# Substitutions at an antibody's interface with a cupin

The surface this antibody Fv covers on its target, a cupin, is a patch of loops, where prolines and aliphatic side chains lie beside an asparagine and an acidic stretch. Nothing here is assayed: all structures and effects on binding are a model's predictions.

Target: MVHVLRAAERAPSASRTIKFEGEAYGTGISFFSVDNEPGQGPALHVHPYAETWIVKSGRARLVAGEETLDIGPNDIAVMPGNTPHKFTNIGPDRLVIICIHANGTIVQDDLE

Starting design: VH: EVTLKESGPALVKPTQTLTLTCTFSGFSVSAPNINVGWIRQPPGKALEWLANILYKNFKVYNPSLKNRLTISKDTSKNQVVLTMTNMDPVDTATYYCARYYQFAIDVWGQGTMVTVSS VL: DIQMTQSPSSLSASVGDRVTITCLASEDIKGLLAWYQQKPGKAPKLLIYAASKLDSGVPSRFSGSGSGTDYTLTISSLQPEDFATYYCQQARPSKPTFGGGTKVEIK

A model of the two together, with the target as the first chain:
């Protein structure tokens, strides 16, 4: 059976971020669809599984372990499991980024 | 085959600093997707987590012991090192190093018994 | 801290018995639960990860179940080599915690 999660049925949110946990639908992934303003981004955190980021538009500064690098439109970044990381929209435009988690539920340990 | 081996003193006097070394065989201490840690077990008691070193050297410590613990990697020797200061007889335990992969410890060292006494 | 409450602390059983051990987490651990077996004088050994997945080489008489805060290890037909202490662990990278252990003894 096809499952369709209609946009009109999601609760209104001040954030444009969409969260999906696929376990209830029999899929082994979860994701965030992020659309944020310059200066926004998550604090340092870690997952026991890998995470793949697809930048759809805008630019982000990624911190992963001891590395810092900038990513931009159509870049794909892979965060291995157990890698502490964060990103920040470095502007000047909105950042649209899909963050795919290799797990059916989102597990996040905040480190700061 | 991946193995971990702990080494260090069997006997430590109160107030001294304990240094334990975990040597990896068959696997690089710098490999992605894993973290490495230390766990201890007092005789007849439960397992207690001490510290982990995550990928790219991010370090996390048991909060009750964090001011006494330091964990580090030595990539040239393929080792992880734990230092624990101000040892006390209650710290007498078997100390294990452990490799975490994804959702569990997939490889344990054999453990090293450390006795703290005068 | 996520507290792991394991019960019972010990049990006596006969070869062939079905054995059930429980582990309760103080908050939802999203299925990030591992089970370890430890025999006297030996290091622990992984049995089950992600609540229900058997590690390679682990006999099929071992099974894990549960979600949220409630988790169970089951041994369907106890064998002589299964007399050991069993530990659960929530295995989050930043602060994993262990249950208190369950000693399984021969009756």
């Amino acid at each position: 059976m096809v499952h369709v999660l209609r946009a009109a049925e999601r609760a209104p949110s001040a954030s444009r971020t969409i969260k999906f946990e696929g376990e209830a639908y029999g899929t082994g992934i979860s994701f965030f669809s992020v659309d944020n303003e310059p200066g926004q981004g998550p604090a340092l955190h870690v997952h026991p599984y890998a995470e793949t980021w697809i930048v759809k538009s805008g630019r982000a500064r990624l911190v992963a372990g001891e590395e810092t690098l900038d990513i931009g439109p159509n870049d794909i970044a892979v965060m291995p499991g157990n890698t502490p990381h964060k990103f920040t929209n470095i502007g000047p435009d909105r950042l649209v980024i899909i963050c795919i988690h290799a797990n059916g539920t989102i597990v996040q340990d905040d480190l700061e | 085959e991946v193995t971990l081996k702990e080494s260090g003193p069997a006997l430590v006097k109160p107030t001294q600093t304990l240094t334990l070394t975990c040597t990896f065989s068959g696997f690089s201490v710098s490999a992605p997707n894993i973290n490495v840690g230390w766990i201890r077990q007092p005789p007849g008691k439960a397992l207690e987590w001490l510290a982990n070193i995550l990928y790219k050297n991010f370090k996390v410590y048991n909060p009750s012991l964090k001011n006494r613990l330091t964990i580090s990697k030595d990539t040239s020797k393929n080792q992880v090192v734990l230092t624990m200061t101000n040892m006390d007889p209650v710290d007498t335990a078997t100390y294990y190093c452990a490799r975490y992969y994804q959702f569990a410890i997939d490889v344990w060292g054999q453990g090293t018994m450390v006795t703290v006494s005068s | 801290d996520i507290q792991m409450t394991q019960s019972p602390s010990s049990l006596s059983a006969s070869v062939g018995d079905r054995v059930t051990i429980t582990c309760l987490a103080s908050e939802d651990i999203k299925g990030l639960l591992a089970w370890y077996q430890q025999k006297p004088g030996k290091a622990p050994k992984l049995l089950i990860y992600a609540a229900s997945k058997l590690d390679s080489g682990v006999p099929s008489r071992f099974s894990g179940s549960g979600s949220g805060t409630d988790y169970t290890l089951t041994i369907s037909s106890l064998q002589p080599e299964d007399f050991a202490t069993y530990y659960c662990q929530q295995a989050r990278p930043s602060k994993p915690t262990f249950g208190g252990g369950t000693k399984v003894e021969i009756k």

Binder residues are marked HC (heavy chain) or LC (light chain), and unmarked residues are the target's. Numbering runs sequentially along each chain.

Initially, HC L54 and HC F58 cover a nonpolar patch around P84, HC F103 rests on P48, and LC CDR3 engages D109. Each variant is compared with the baseline, the best design so far.

## LC K30L and LC S94F

In silico, the affinity of the LC K30L and LC S94F variant declines relative to the baseline. LC K30 forms a salt bridge with E21, and LC S94 hydrogen-bonds to D109. Nonpolar side chains can do neither, but the variant cannot be placed reliably, and either substitution could be responsible.

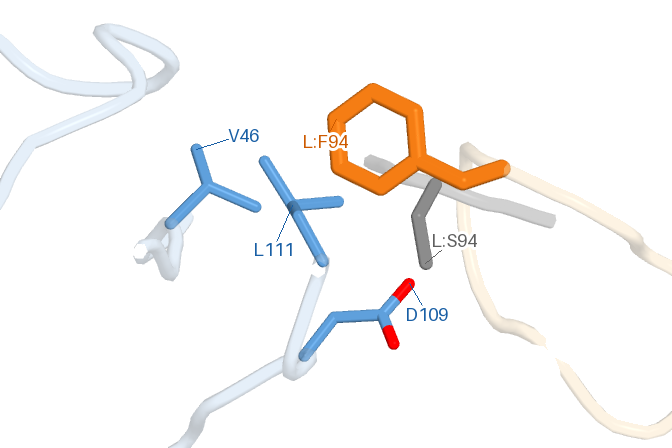
LC S94F beside V46, D109 and L111, with the old side chain gray, the new one orange and target residues blue. Dashes in these pictures mark polar contacts in a single prediction; the discussion ignores those that don't recur across predictions.

## LC S94Y

Per the model, binding after LC S94Y alone moves downward. No dependable structure emerges, though a ring may be too bulky where serine fits against D109.

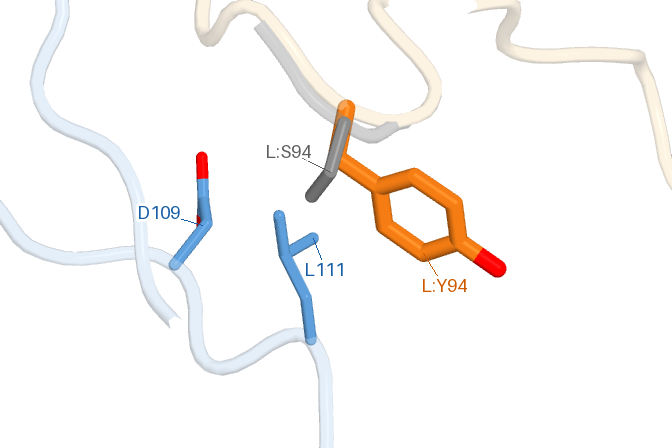
LC S94Y with D109 and L111.

## HC L54D and LC S94T

HC L54D with LC S94T is a large predicted loss for binding. The new contacts are uncertain. HC L54 lies against V46 and P84, where burying a carboxylate should be costly. Threonine keeps serine's hydroxyl, so aspartate is the likelier cause.

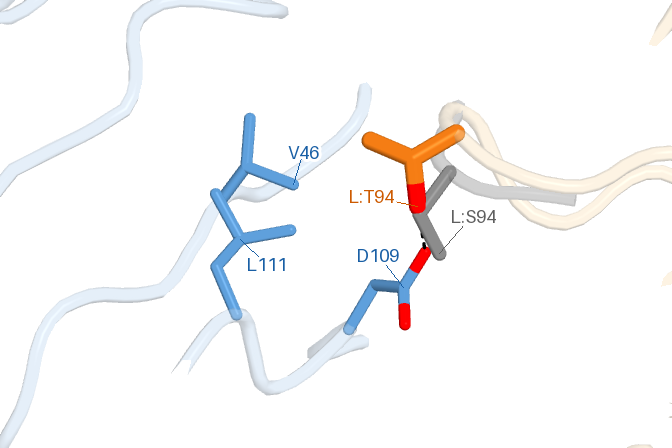
LC S94T with V46, D109 and L111.

## HC F103Y

Carrying HC F103Y, the binder is expected to form a weaker interaction than the baseline. This CDR3 phenylalanine sits on P48. An added hydroxyl may be hard to accommodate, though the variant's placement is too uncertain to tell.

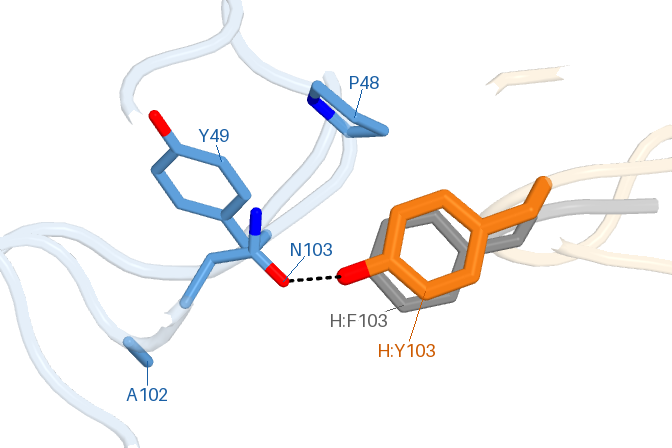
HC F103Y with target residues P48, Y49, A102 and N103.

## HC N33D and LC P93T

By the model's reckoning, the HC N33D and LC P93T variant is a weaker binder than the baseline. HC N33 hydrogen-bonds to the G81 backbone, while LC P93 touches V46, P48 and N82. Aspartate lacks asparagine's side-chain donor, which might matter, but no reliable complex shows what changes.

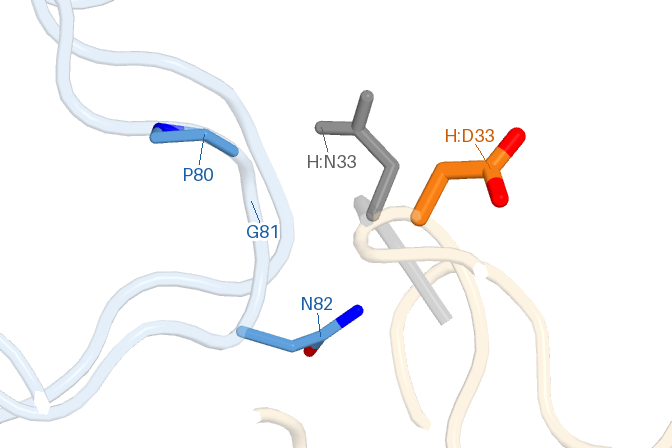
HC N33D with P80, G81 and N82.

## HC F103W and LC K95R

The binder is changed by HC F103W and LC K95R, and what follows is enhanced predicted binding. Both enter the baseline. Tryptophan keeps P48 and also reaches V46, H47, V107, Q108 and D109, bridging two loops. That plausibly outweighs lost HC contacts with P80 and N82. Neither side chain at LC 95 touches the target steadily here, although arginine could still contribute.

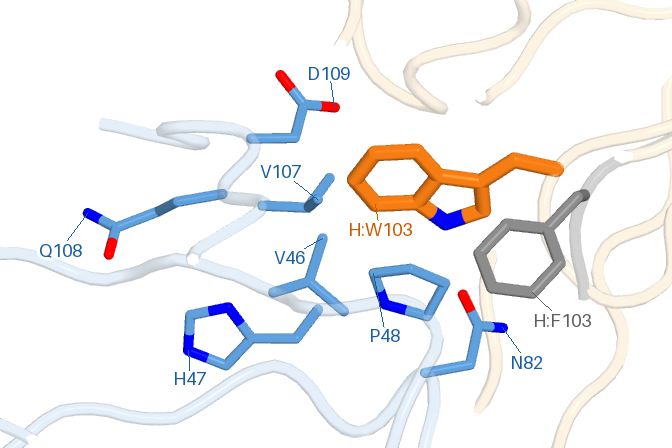
HC F103W with V46, P48, V107 and D109, the old binder overlaid on the new pose.

## HC K56R and LC S94R

With HC K56R and LC S94R, computed affinity falls below the baseline's. HC K56 lies against G65, and LC S94 hydrogen-bonds to D109. Arginine might seem suited to that aspartate, but its length may outweigh its charge. The variant has no trustworthy pose to settle this.

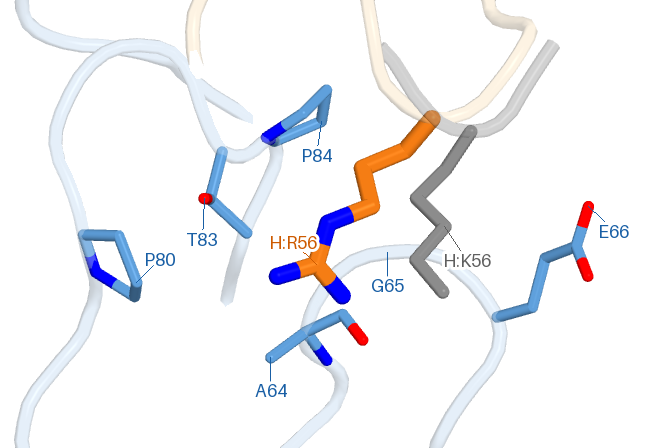
HC K56R with G65, E66 and P84, the variant overlaid on the earlier design's pose.

## LC R92T

After LC R92T, modelled binding moves upward, and threonine joins the baseline. Arginine rests against D109, whereas threonine only grazes it. The contacts do not explain the gain.

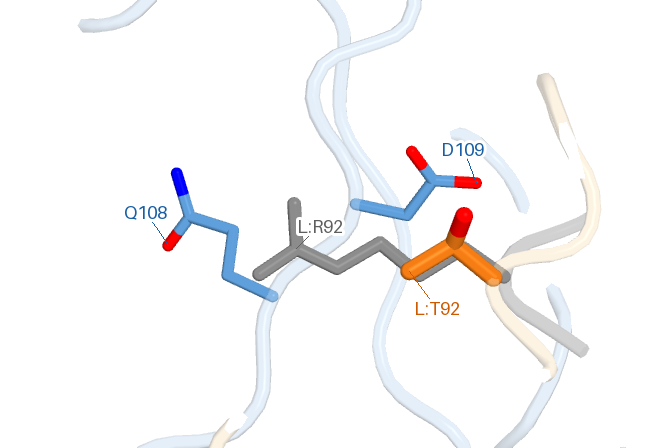
LC R92T with Q108 and D109.

## HC Y55W and HC K56T

HC Y55W with HC K56T is a predicted gain for binding, and both CDR2 substitutions carry forward. Where tyrosine only brushes the target, tryptophan lies against P80 and N82 and hydrogen-bonds to the backbone of G81 and N82. Threonine keeps G65 and adds T83 and P84, while HC L54 and HC F58 settle onto P84. A broad ring and a compact neighbour seem to fit this loop together.

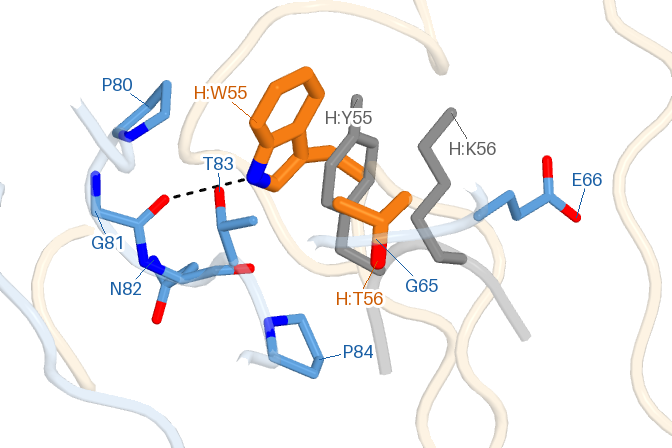
HC Y55W and HC K56T with G65 and the loop from P80 to P84.

## HC N33G, LC T92R and LC P93T

Carrying HC N33G, LC T92R and LC P93T, the binder forms a stronger predicted interaction and becomes the baseline. Glycine gives up G81 but holds N82 through a backbone hydrogen bond. Removing the side chain may let its neighbours approach, since HC P32 gains contact with P80 and HC W55 a hydrogen bond to T83. The restored LC R92 bonds to the Q108 backbone, while LC T93 touches D109 more lightly than proline does. Their contributions cannot be separated.

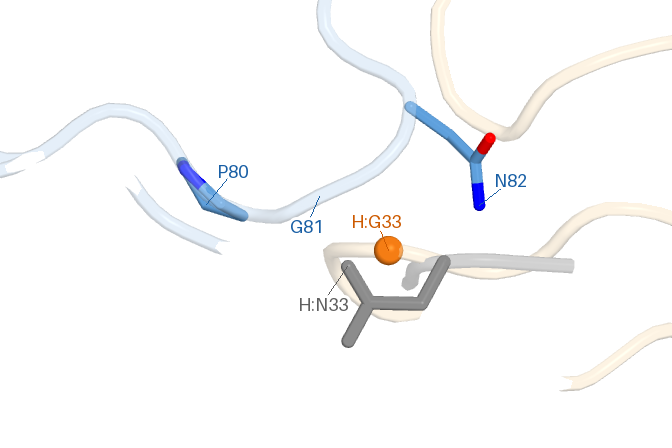
HC N33G with P80, G81 and N82.

## HC T56P and HC W103F

The model rates the HC T56P and HC W103F variant a weaker binder than the baseline. Proline trades T83 and P84 for E66. Phenylalanine loses V46 and H47 and, lacking the indole NH, the hydrogen bond to N82. Either change could loosen the fit.

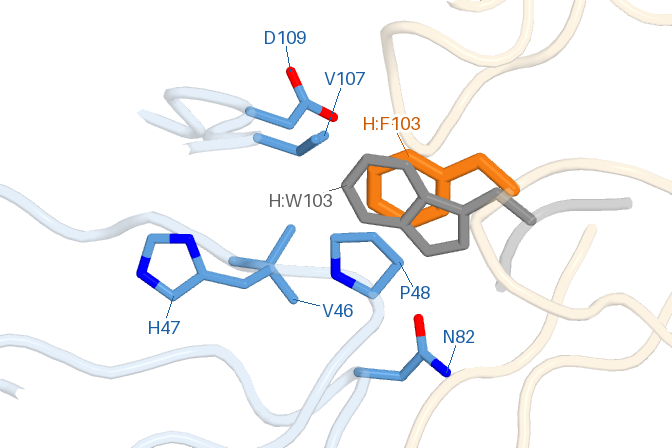
HC W103F with V46, H47, P48 and N82.

## HC I34L and HC W103Y

The binder is changed by HC I34L and HC W103Y, and predicted binding is severely impaired. Leucine loses isoleucine's faint contact with N82. Tyrosine finds a hydrogen bond to the target's N103 but retains only P48 among tryptophan's partners. Losing the bridge between loops probably matters most.

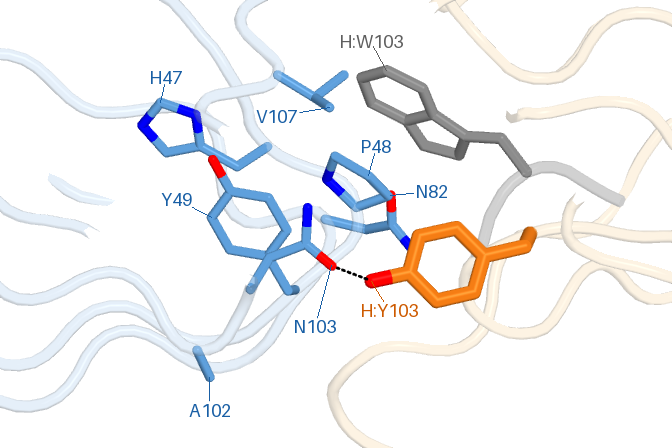
HC W103Y with target residues P48, N82, N103 and V107.

## HC N35S, HC F58W and LC S94Y

In silico, affinity with HC N35S, HC F58W and LC S94Y drops far below the baseline's. The shorter HC S35 almost loses N82, while HC W58 keeps P84 and L111 and adds L44. LC Y94 retains the backbone hydrogen bond to D109 but loses the side-chain bond and packing. Having weakened predicted binding alone, this tyrosine is a reasonable suspect.

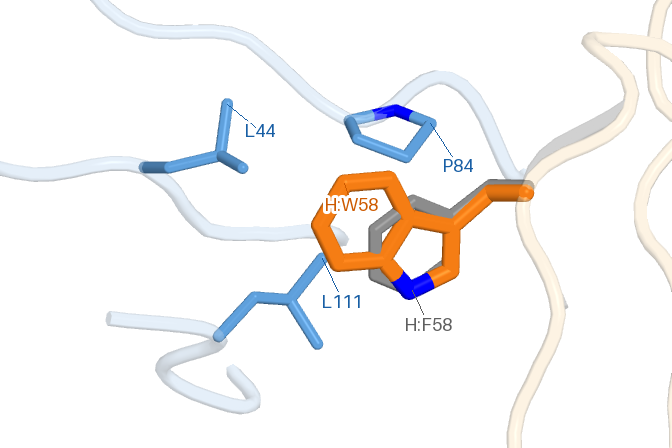
HC F58W with L44, P84 and L111.

## HC N35M and LC S94T

Per the model, binding after HC N35M and LC S94T moves upward, and both are kept. Methionine still touches N82, and threonine preserves serine's interactions with D109. Elsewhere, HC F58 gains L44 and LC T93 closes on D109, suggesting a snugger overall fit. Threonine's acceptance here also points to HC L54D as the cause of their earlier joint loss.

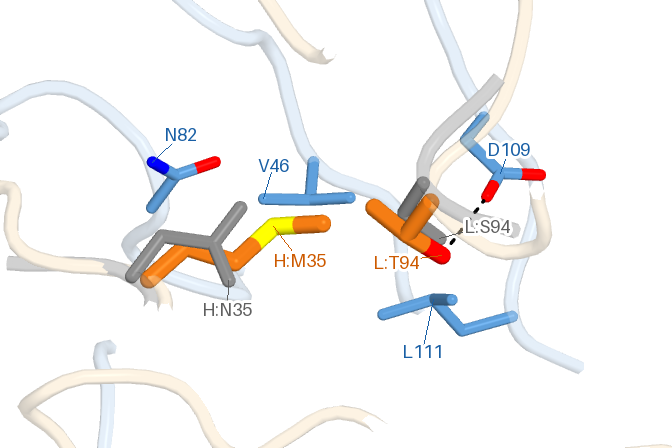
LC S94T and HC N35M with V46, N82, D109 and L111.

## HC T56S and HC A104E

HC T56S with HC A104E is a computed loss for binding, so the baseline stands. Without threonine's methyl group, serine only skims G65 and P84 and leaves T83. HC M35 also loses its packing against N82, and LC T94 its packing against D109. Neither residue at HC 104 makes steady target contact, though the new charge could act indirectly.

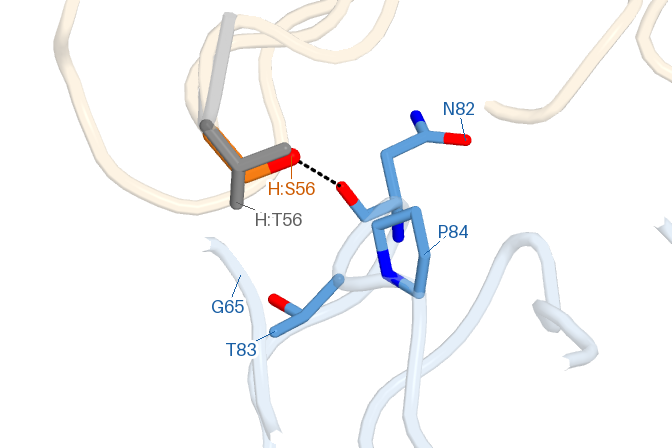
HC T56S with G65, N82, T83 and P84.

## The resulting design

The best design is the HC N35M and LC S94T variant, which also inherits HC N33G, HC Y55W, HC K56T, HC F103W, LC P93T and LC K95R. It is predicted to bind far better than the start, through a confidently modelled interface in which LC R95 forms a salt bridge with D109.

Final design: VH: EVTLKESGPALVKPTQTLTLTCTFSGFSVSAPGIMVGWIRQPPGKALEWLANILWTNFKVYNPSLKNRLTISKDTSKNQVVLTMTNMDPVDTATYYCARYYQWAIDVWGQGTMVTVSS VL: DIQMTQSPSSLSASVGDRVTITCLASEDIKGLLAWYQQKPGKAPKLLIYAASKLDSGVPSRFSGSGSGTDYTLTISSLQPEDFATYYCQQARTTRPTFGGGTKVEIK

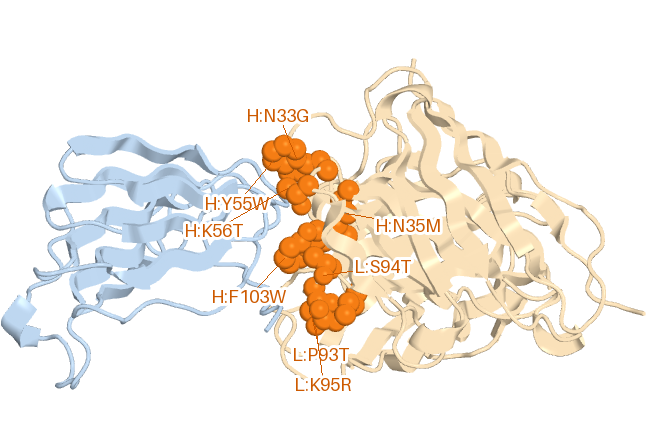
The whole final complex, with the target pale blue, the binder pale orange and side chains that differ from the start as orange spheres.

## What this target wants from a binder

The predictions favor broad rings that also hydrogen-bond: tryptophan at HC 103 to span V46, P48, N82 and V107, and at HC 55 to cover the loop around N82. Leucine at HC 54 and phenylalanine at HC 58 supply nonpolar packing around P84, helped by compact threonine at HC 56. Glycine at HC 33 and methionine at HC 35 meet N82. D109 suits a small hydroxyl residue at LC 94, with threonine at LC 93 and arginine at LC 95 alongside. Most of these preferences are inferred from combined substitutions.

The predictions argue most directly against tyrosine at HC 103 or LC 94. More tentatively, they disfavor other bulky residues at LC 94, a negative charge at HC 54, and replacements at HC 56 that surrender the packing against T83 and P84.